Mutations in a minibinder against a glutathione transferase

The target is a glutathione transferase from leotiomyceta.

Target sequence: MSSIKLITLHAHSSGPNPWKVVIILEELKLPYTLVHETFSSIKSAPYTDINPNGRVPAIHDPNTGLTLWESGAIIEYLVESYDIEQKISHGLQSPQKWLEKQYLYFQVSGQGPYFGQYTWFARFHHEQLPSAKERYLNEIKRVIGVLNKILEGRNYLVGEKATYADLSFITWALIGQNAVESAGVDLEKEAPNYTGWIKRLLDRPAVKKALEEKEKASSTPTH

Starting binder sequence: MRRRFTRADFEAARARLQRGLAAVRARILRAPERGESGTNAGIELHLLPEFIEMVLAKIDEFLRDGGSDREQSNLQALVEKAFADIAK

Modelled complex:
Amino acid sequence: MSSIKLITLHAHSSGPNPWKVVIILEELKLPYTLVHETFSSIKSAPYTDINPNGRVPAIHDPNTGLTLWESGAIIEYLVESYDIEQKISHGLQSPQKWLEKQYLYFQVSGQGPYFGQYTWFARFHHEQLPSAKERYLNEIKRVIGVLNKILEGRNYLVGEKATYADLSFITWALIGQNAVESAGVDLEKEAPNYTGWIKRLLDRPAVKKALEEKEKASSTPTH
Amino acid sequence: MRRRFTRADFEAARARLQRGLAAVRARILRAPERGESGTNAGIELHLLPEFIEMVLAKIDEFLRDGGSDREQSNLQALVEKAFADIAK
């Protein structure tokens, strides 16, 4: 029946970036298996032989022999290799592919890292640094405002359907929503295009499944 | 003045954090049934395991390799924060 071999995804249950990739795998109905990495395992061999940057995600695709890291690159690779029917892309011949890449790069450079710095200073850092938290909270608000304005009069970032560009924002968007709402912002009032967009994306069956798997992984004693 | 954690204190903290992590994970599993999915409270609960896991990893590193006085002090602060967050 199917000849597609399982794609290996190196992940940590809590981190948002591997779950961006799980969403794409689920949308494309690709078979995959998760390899759990820990904060210590990512710092040394053998994992650093796979990804010298010592972060998750990374994949190995036995169908092509490719080992790849950087969640944005992995998403583009999966879409270009497997989204033959253009379910979540406009295809390589469409000029809209450049708008998809534009938004993917915005997610990778502007959303993830800055929402991550807020999260670090708010939740992970060993001391409280109010001015650092404020700086990164303001950047979360700014990015949400940019997306809200882009989405005026539209349901999705590019064209008339969800693409990998939209989907790439989901896991960090949930963290960003928590950050700003904990600070007293009513996002449905302040950024209705943005909140409507996130709700549409969360209603997708593949997205629901990926996030359910994340909750299961987070709740399961895995060693 | 807060008492400096000994090696035994970090070992006890590790065991306590492992139990706290299990309790938080159990609550995450029940969040859909409790109507907490997608709420601010559900999102906060979801982020807590990652913090606890980082602290556990840092305890393991410290017990294995040791560390400077500054590294010990920072780790102790993280442990105390994790206890407080779990208690919420």

All structures and outcomes here come from computer modelling rather than measurement, and real binding may differ.

1. What does Phe51Trp do in the binder's second helix? Prediction: It is severely damaging. The original Phe51 rests against the target's Phe124, whereas the tryptophan variant cannot be placed reliably on the target. The larger ring may not fit, but there are no dependable contacts to confirm this. The starting design remains the running best.

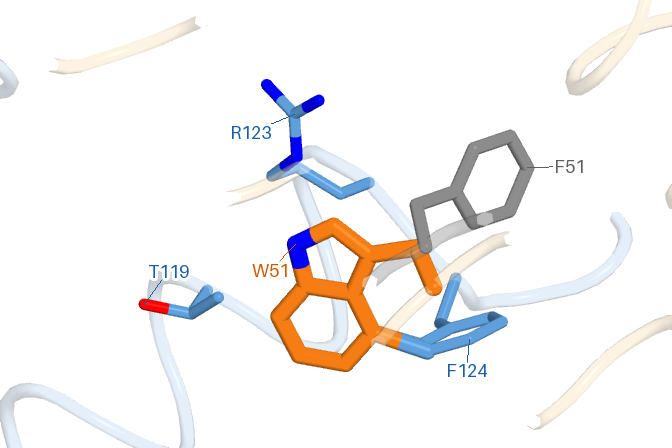
Phe51Trp near the target's Thr119, Arg123 and Phe124, with the old side chain in gray, the new one in orange and target residues in blue. Here and below, any dashes link polar atoms that lie close in one sampled model; the description keeps to bonds found in a majority of the models.

2. How does Glu61Asp, late in the second helix, compare with the running best? Prediction: The mutation is tolerated, with no real change, and is not kept. Both acids form a salt bridge with the target's Lys43. The flexible lysine can probably reach the negative charge at either length.

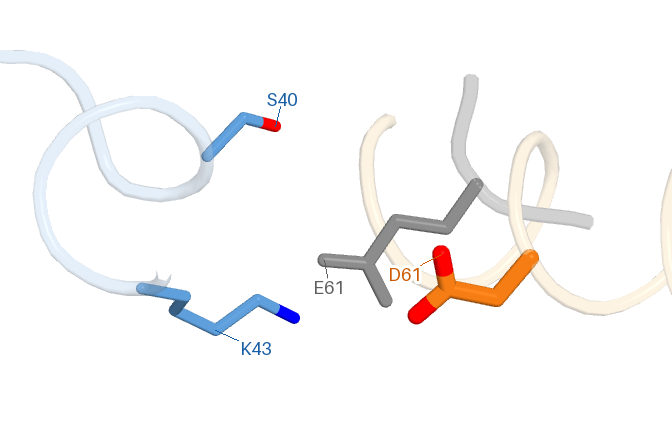
Glu61Asp with the target's Ser40 and Lys43.

3. What follows from Glu50Asp in the middle of the same helix? Prediction: The effect is neutral, so Glu50 stays. The glutamate lies against the target's Ser14, Phe39 and Phe124, with a backbone hydrogen bond to Ser14. Aspartate keeps these neighbors and hydrogen bonds to both His12 and Ser14. An added polar contact need not help, perhaps because it displaces water that served equally well.

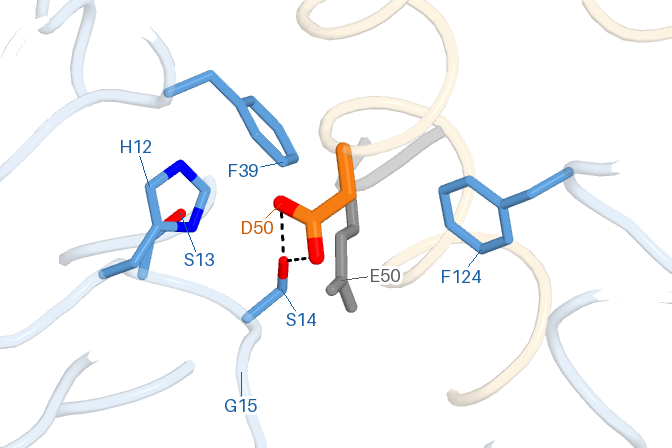
Glu50Asp among the target's His12, Ser14, Phe39 and Phe124.

4. One turn further along, what is the effect of Glu53Asp? Prediction: This variant is tolerated without gain and is set aside. Glu53 hydrogen bonds to the target's His12 and touches Phe39. The shorter aspartate bonds to the backbone of Phe39 instead and lies against Thr38 and Phe39, apparently an even exchange.

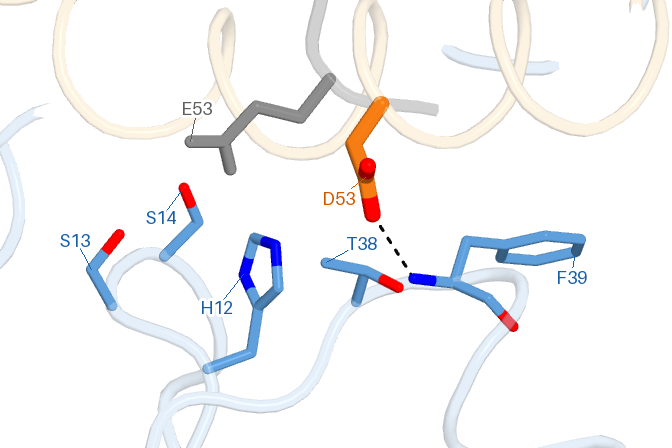
Glu53Asp beside the target's His12, Thr38 and Phe39.

5. How does the binder fare with Arg25Asn in its first helix? Prediction: Little changes, and the running best stands. Arg25 runs along the target's Ser218, Ser219 and Thr220 and hydrogen bonds to the backbone of Ser218. Asparagine preserves that bond but nestles only against Ser219. Elsewhere, the binder's His46 and Glu53 gain hydrogen bonds to the target's Ser218 and Thr222, respectively, which may offset the smaller footprint.

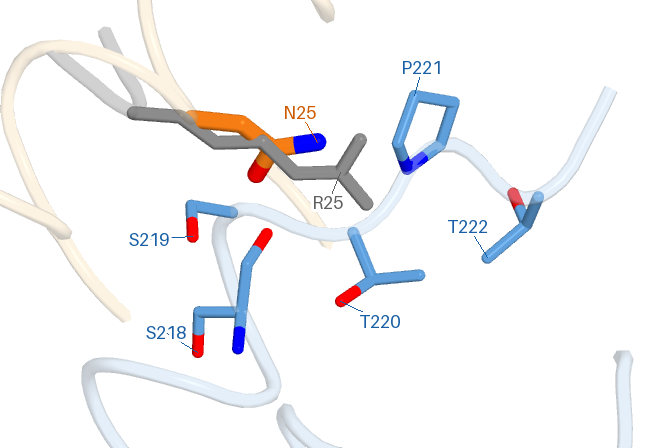
Arg25Asn along the target's Ser218 to Thr222.

6. What happens with Leu78Ala in the third helix? Prediction: The mutation is damaging and is dropped. Leu78 sits against His126 in a target loop, which alanine hardly reaches. The leucine probably supplies a useful nonpolar surface for the histidine ring.

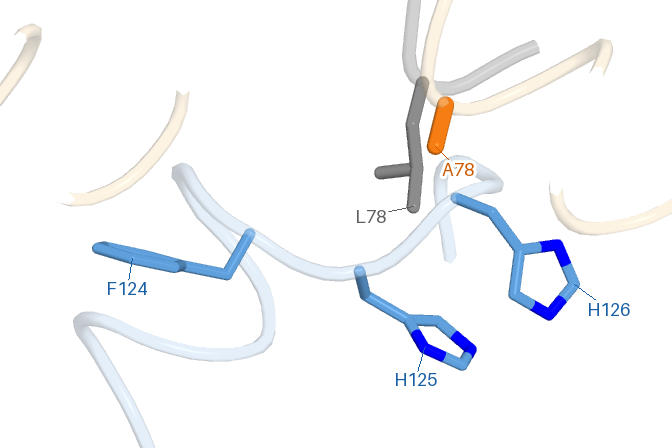
Leu78Ala opposite the target's Phe124, His125 and His126.

7. Back in the second helix, what does Phe51Gln do? Prediction: Glutamine is damaging, so Phe51 is retained. It still meets the target's Phe124 and adds a hydrogen bond to Arg123. However, the binder's Met54 loses contact with the target's Trp120, and its Lys81 shifts a backbone-directed hydrogen bond from the target's Arg123 to Ala122. A polar amide seems a poor substitute for a phenyl ring against this aromatic surface.

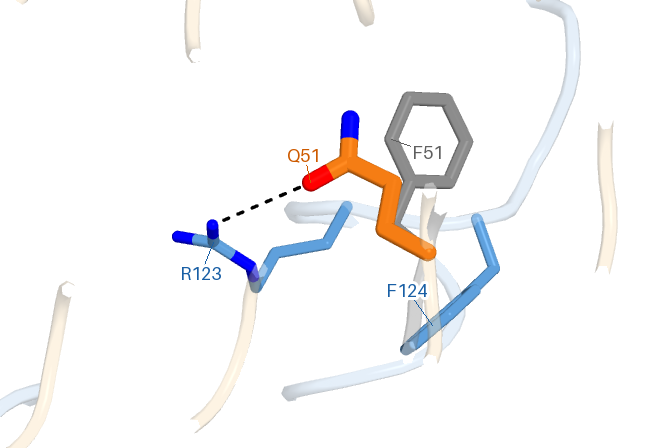
Phe51Gln next to the target's Arg123 and Phe124.

8. What about Phe51Ala at the same position? Prediction: The damage is large, and the variant is discarded. Alanine still touches the target's Phe124, but the binder's Lys81 loses its hydrogen bond to the backbone of the target's Arg123. Removing the ring probably leaves a gap. With larger, smaller and polar replacements all faring worse, the site appears to favor both the size and the nonpolar character of phenylalanine.

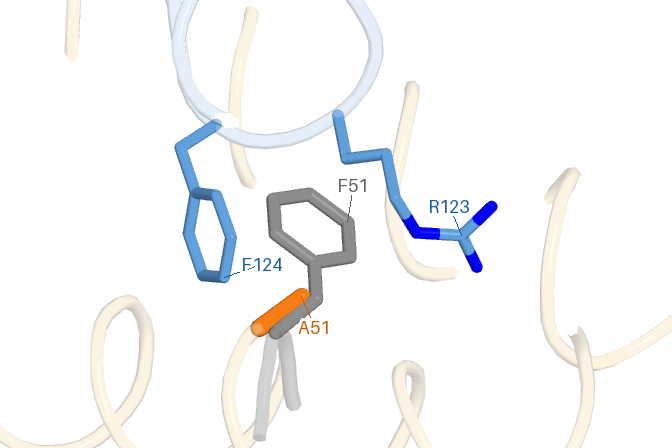
Phe51Ala facing the target's Arg123 and Phe124.

9. What is the result of Asn40Trp, early in the second helix? Prediction: It is tolerated but brings no advantage, so it is not adopted. Asn40 hydrogen bonds to the target's Asn178 through both side chain and backbone. Tryptophan keeps the backbone bond and reaches the target's nonpolar Leu174 and Leu202. The binder's Glu33 also gains a salt bridge with the target's Lys214 and a backbone hydrogen bond to Glu215, while coming close to the latter's negative charge. Gains and losses may cancel.

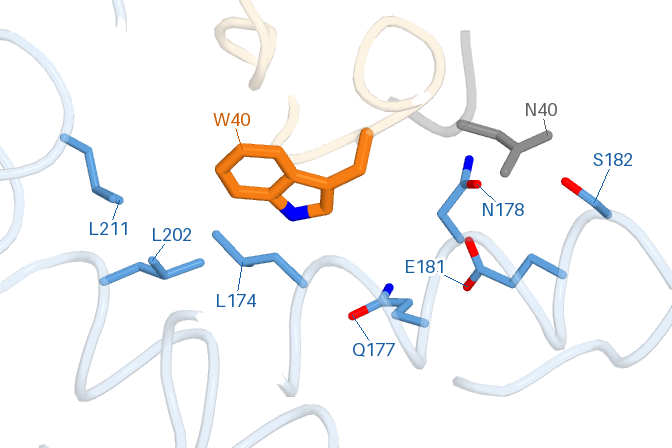
Asn40Trp near the target's Leu174, Asn178 and Leu202.

10. How does Leu29Phe affect the first helix's contact with the target? Prediction: It makes no appreciable difference, and Leu29 stays. Leucine and phenylalanine both lean on the target's Ser219, a small polar residue that likely offers little extra surface to a larger ring.

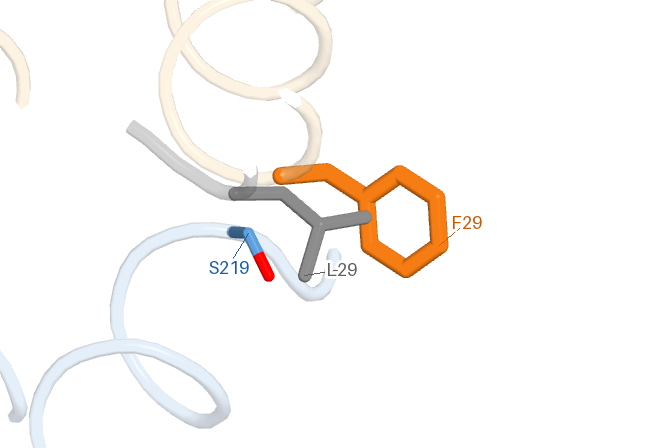
Leu29Phe beside the target's Ser219.

11. In the third helix, what comes of Leu78Val? Prediction: Valine proves damaging and is not carried forward. Like leucine, it touches the target's His126, so the contacts alone do not explain the loss. Taken with the alanine variant, the result suggests that leucine's longer reach matters. Valine's branching close to the backbone also tends to suit helices less well.

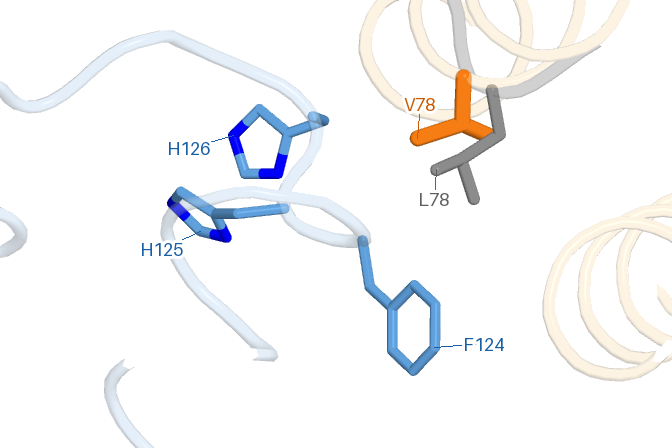
Leu78Val near the target's Phe124, His125 and His126.

12. What does Leu29Ala do in the first helix? Prediction: This mutation is tolerated, leaving the running best unchanged. Alanine only grazes the target's Ser219, where leucine made closer contact, and the binder's His46 now settles against the target's Ser218. Since neither enlarging nor shrinking it matters much, the side chain at position 29 probably contributes little.

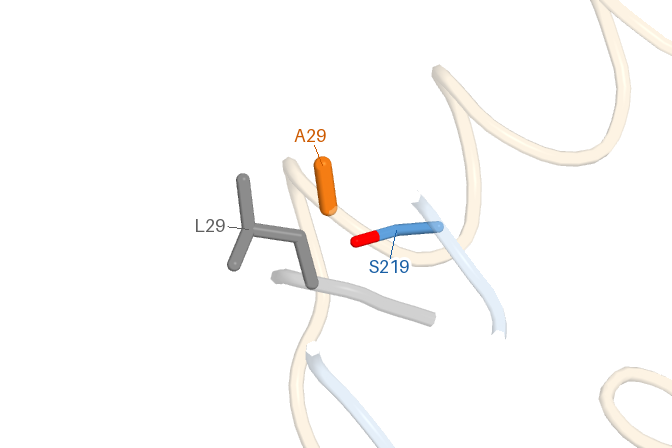
Leu29Ala with the target's Ser219.

13. What is the outcome of Glu50Trp in the middle of the second helix? Prediction: The mutation is advantageous, and this variant becomes the running best. Tryptophan gives up the backbone hydrogen bond to the target's Ser14, but still touches Ser14, Phe39 and Phe124 and extends to Gly15 and Pro16. In this design, a broad ring probably fills the largely nonpolar site more fully than either acid.

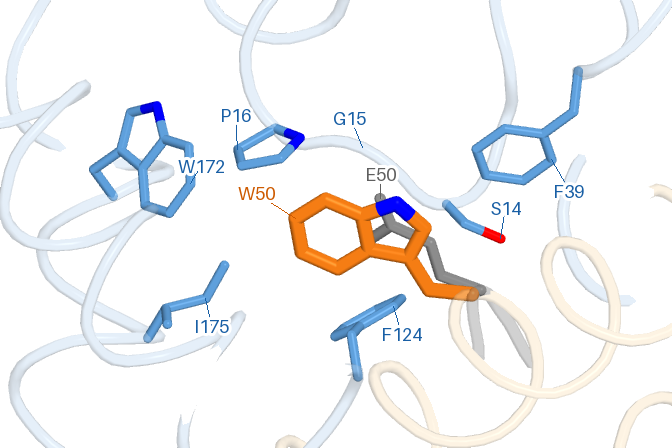
Glu50Trp among the target's Ser14, Gly15, Pro16, Phe39 and Phe124.

14. With Trp50 in place, what does the neighboring Pro49Lys do? Prediction: It is highly advantageous, and the new running best carries both mutations. Proline scarcely meets the target's Ser14, whereas lysine hydrogen bonds to Ser13 and Ser14 and lies along Ser218. The binder's Asn40 and Ile43 gain contact with the target's Asn178 and Ile175, respectively, and its His46 gains a hydrogen bond to the target's Glu215. Lysine's long, hydrogen-donating side chain suits the serines, and removing a proline may also let the helix sit better. This variant cannot separate the two explanations.

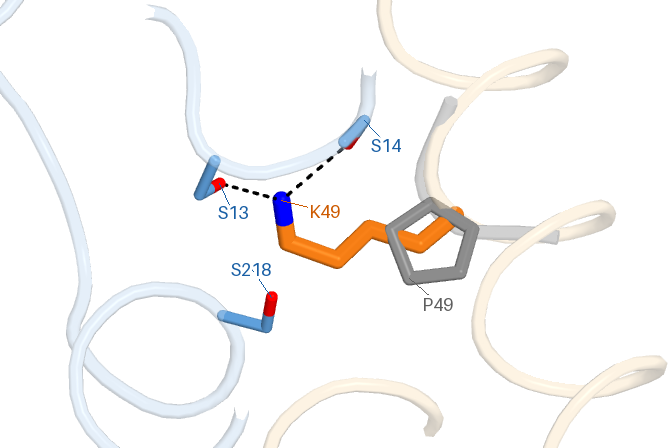
Pro49Lys with the target's Ser13, Ser14 and Ser218.

15. How does Glu44Asp, earlier in the second helix, compare with this running best? Prediction: The shorter acid is tolerated, with no net effect, and is not kept. It retains the salt bridge to the target's Arg123 and the hydrogen bond to Asn178, though it fits less closely against Asn178. The binder's Asn40 gains a backbone hydrogen bond to that asparagine, while its Phe51 loses touch with the target's Arg123. Either acid seems able to serve these polar partners.

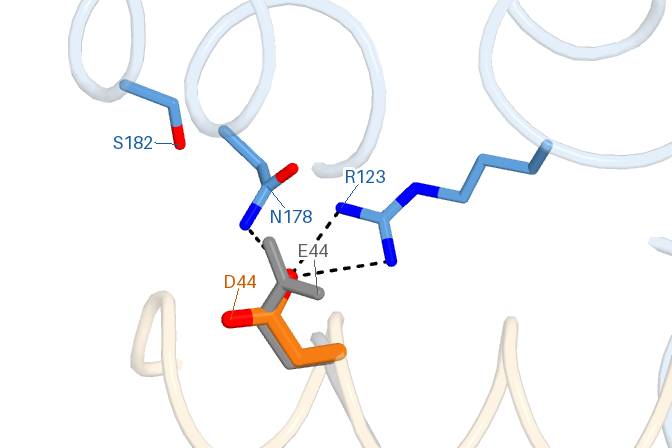
Glu44Asp near the target's Arg123, Asn178 and Ser182.

16. What happens with Gly38Val in the loop before the second helix? Prediction: The result is neutral, so glycine remains. Gly38 has no lasting contact with the target, while valine reaches its Leu174 and Leu202. The binder's Ser37 comes against the target's Glu215, but its His46 loses a hydrogen bond to the target's Ser218. As with Asn40Trp, reaching these leucines gives no overall benefit.

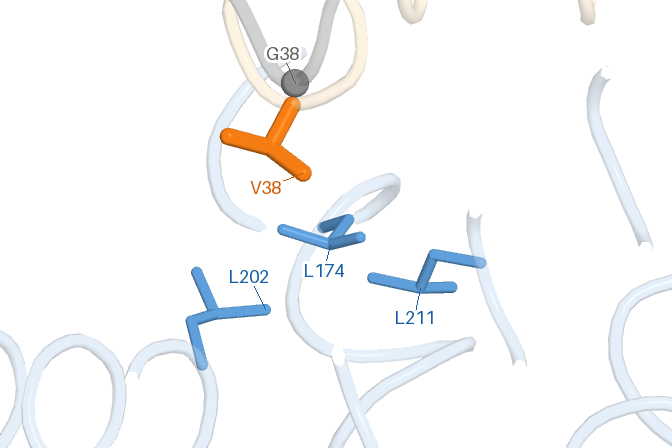
Gly38Val near the target's Leu174, Leu202 and Leu211.

17. What is the effect of Ile43Phe in the binder's second helix? Prediction: It is damaging, and Ile43 is retained. Both side chains contact Leu174, Ile175 and Asn178 on a target helix, but with phenylalanine the binder's Asn40 no longer rests against the target's Asn178. The rigid, bulkier ring may disturb a fit that suits isoleucine.

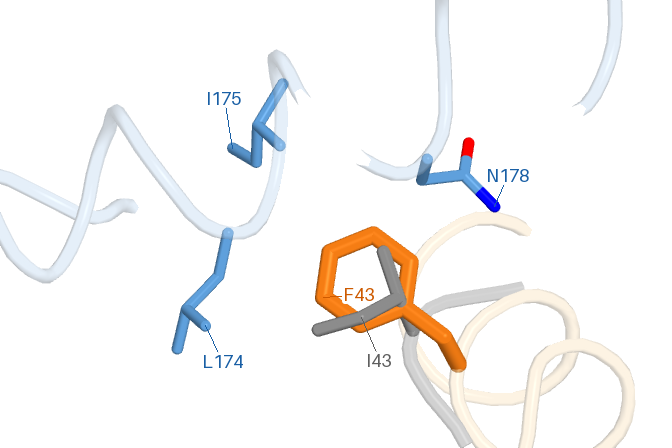
Ile43Phe against the target's Leu174, Ile175 and Asn178.

18. With Lys49 present, what does Trp50Glu, a return to the original residue, do? Prediction: The reversal is tolerated, with little change, and the running best keeps Trp50. Glutamate still touches the target's Phe39 and Phe124 but gives up Ser14, Gly15 and Pro16. The binder's Leu47 loses contact with the target's Arg123 and Ile175, and its Phe51 with Arg123, while its His46 gains a hydrogen bond to the target's Ser14. These losses do not explain the even result. Tryptophan's benefit seems to depend on context, fading once lysine replaces Pro49.

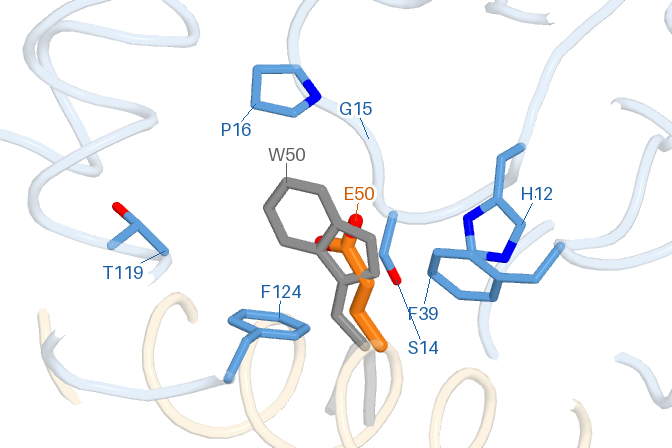
Trp50Glu among the target's Ser14, Gly15, Pro16, Phe39 and Phe124.

The best design overall is Pro49Lys/Glu50Trp, predicted to be a large improvement on the start, with a confidently modelled interface.

Final binder sequence: MRRRFTRADFEAARARLQRGLAAVRARILRAPERGESGTNAGIELHLLKWFIEMVLAKIDEFLRDGGSDREQSNLQALVEKAFADIAK

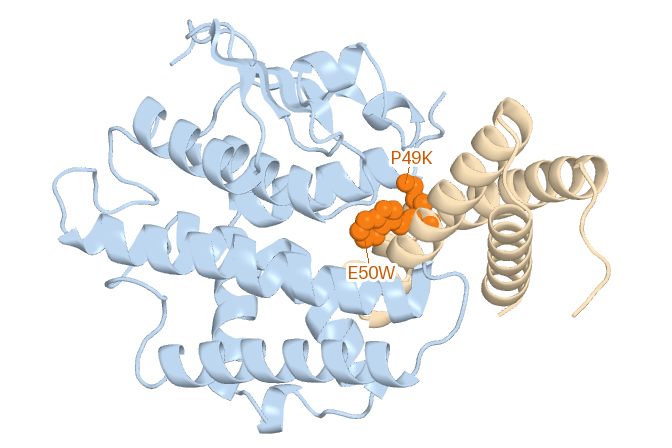
The final complex, with the target in pale blue, the binder in pale orange and the side chains that differ from the start as orange spheres.

For this target, the predictions favor an interface centered on the binder's second helix. They call for phenylalanine at position 51 against the target's Arg123 and Phe124, and isoleucine at 43 against its Leu174, Ile175 and Asn178. Lysine at 49, hydrogen bonding to the target's Ser13 and Ser14, gives the largest predicted gain. Tryptophan at 50 helps alongside Pro49, but glutamate does about as well once Lys49 is present. In the third helix, leucine is favored at 78 to cover the target's His126.

Either acid serves at binder positions 44, 53 and 61, and the mutations tried at 25, 29, 38 and 40 make little difference. The predictions argue against keeping proline at 49, replacing Phe51 with a larger, smaller or polar residue, putting a bulky ring at 43, or shortening Leu78.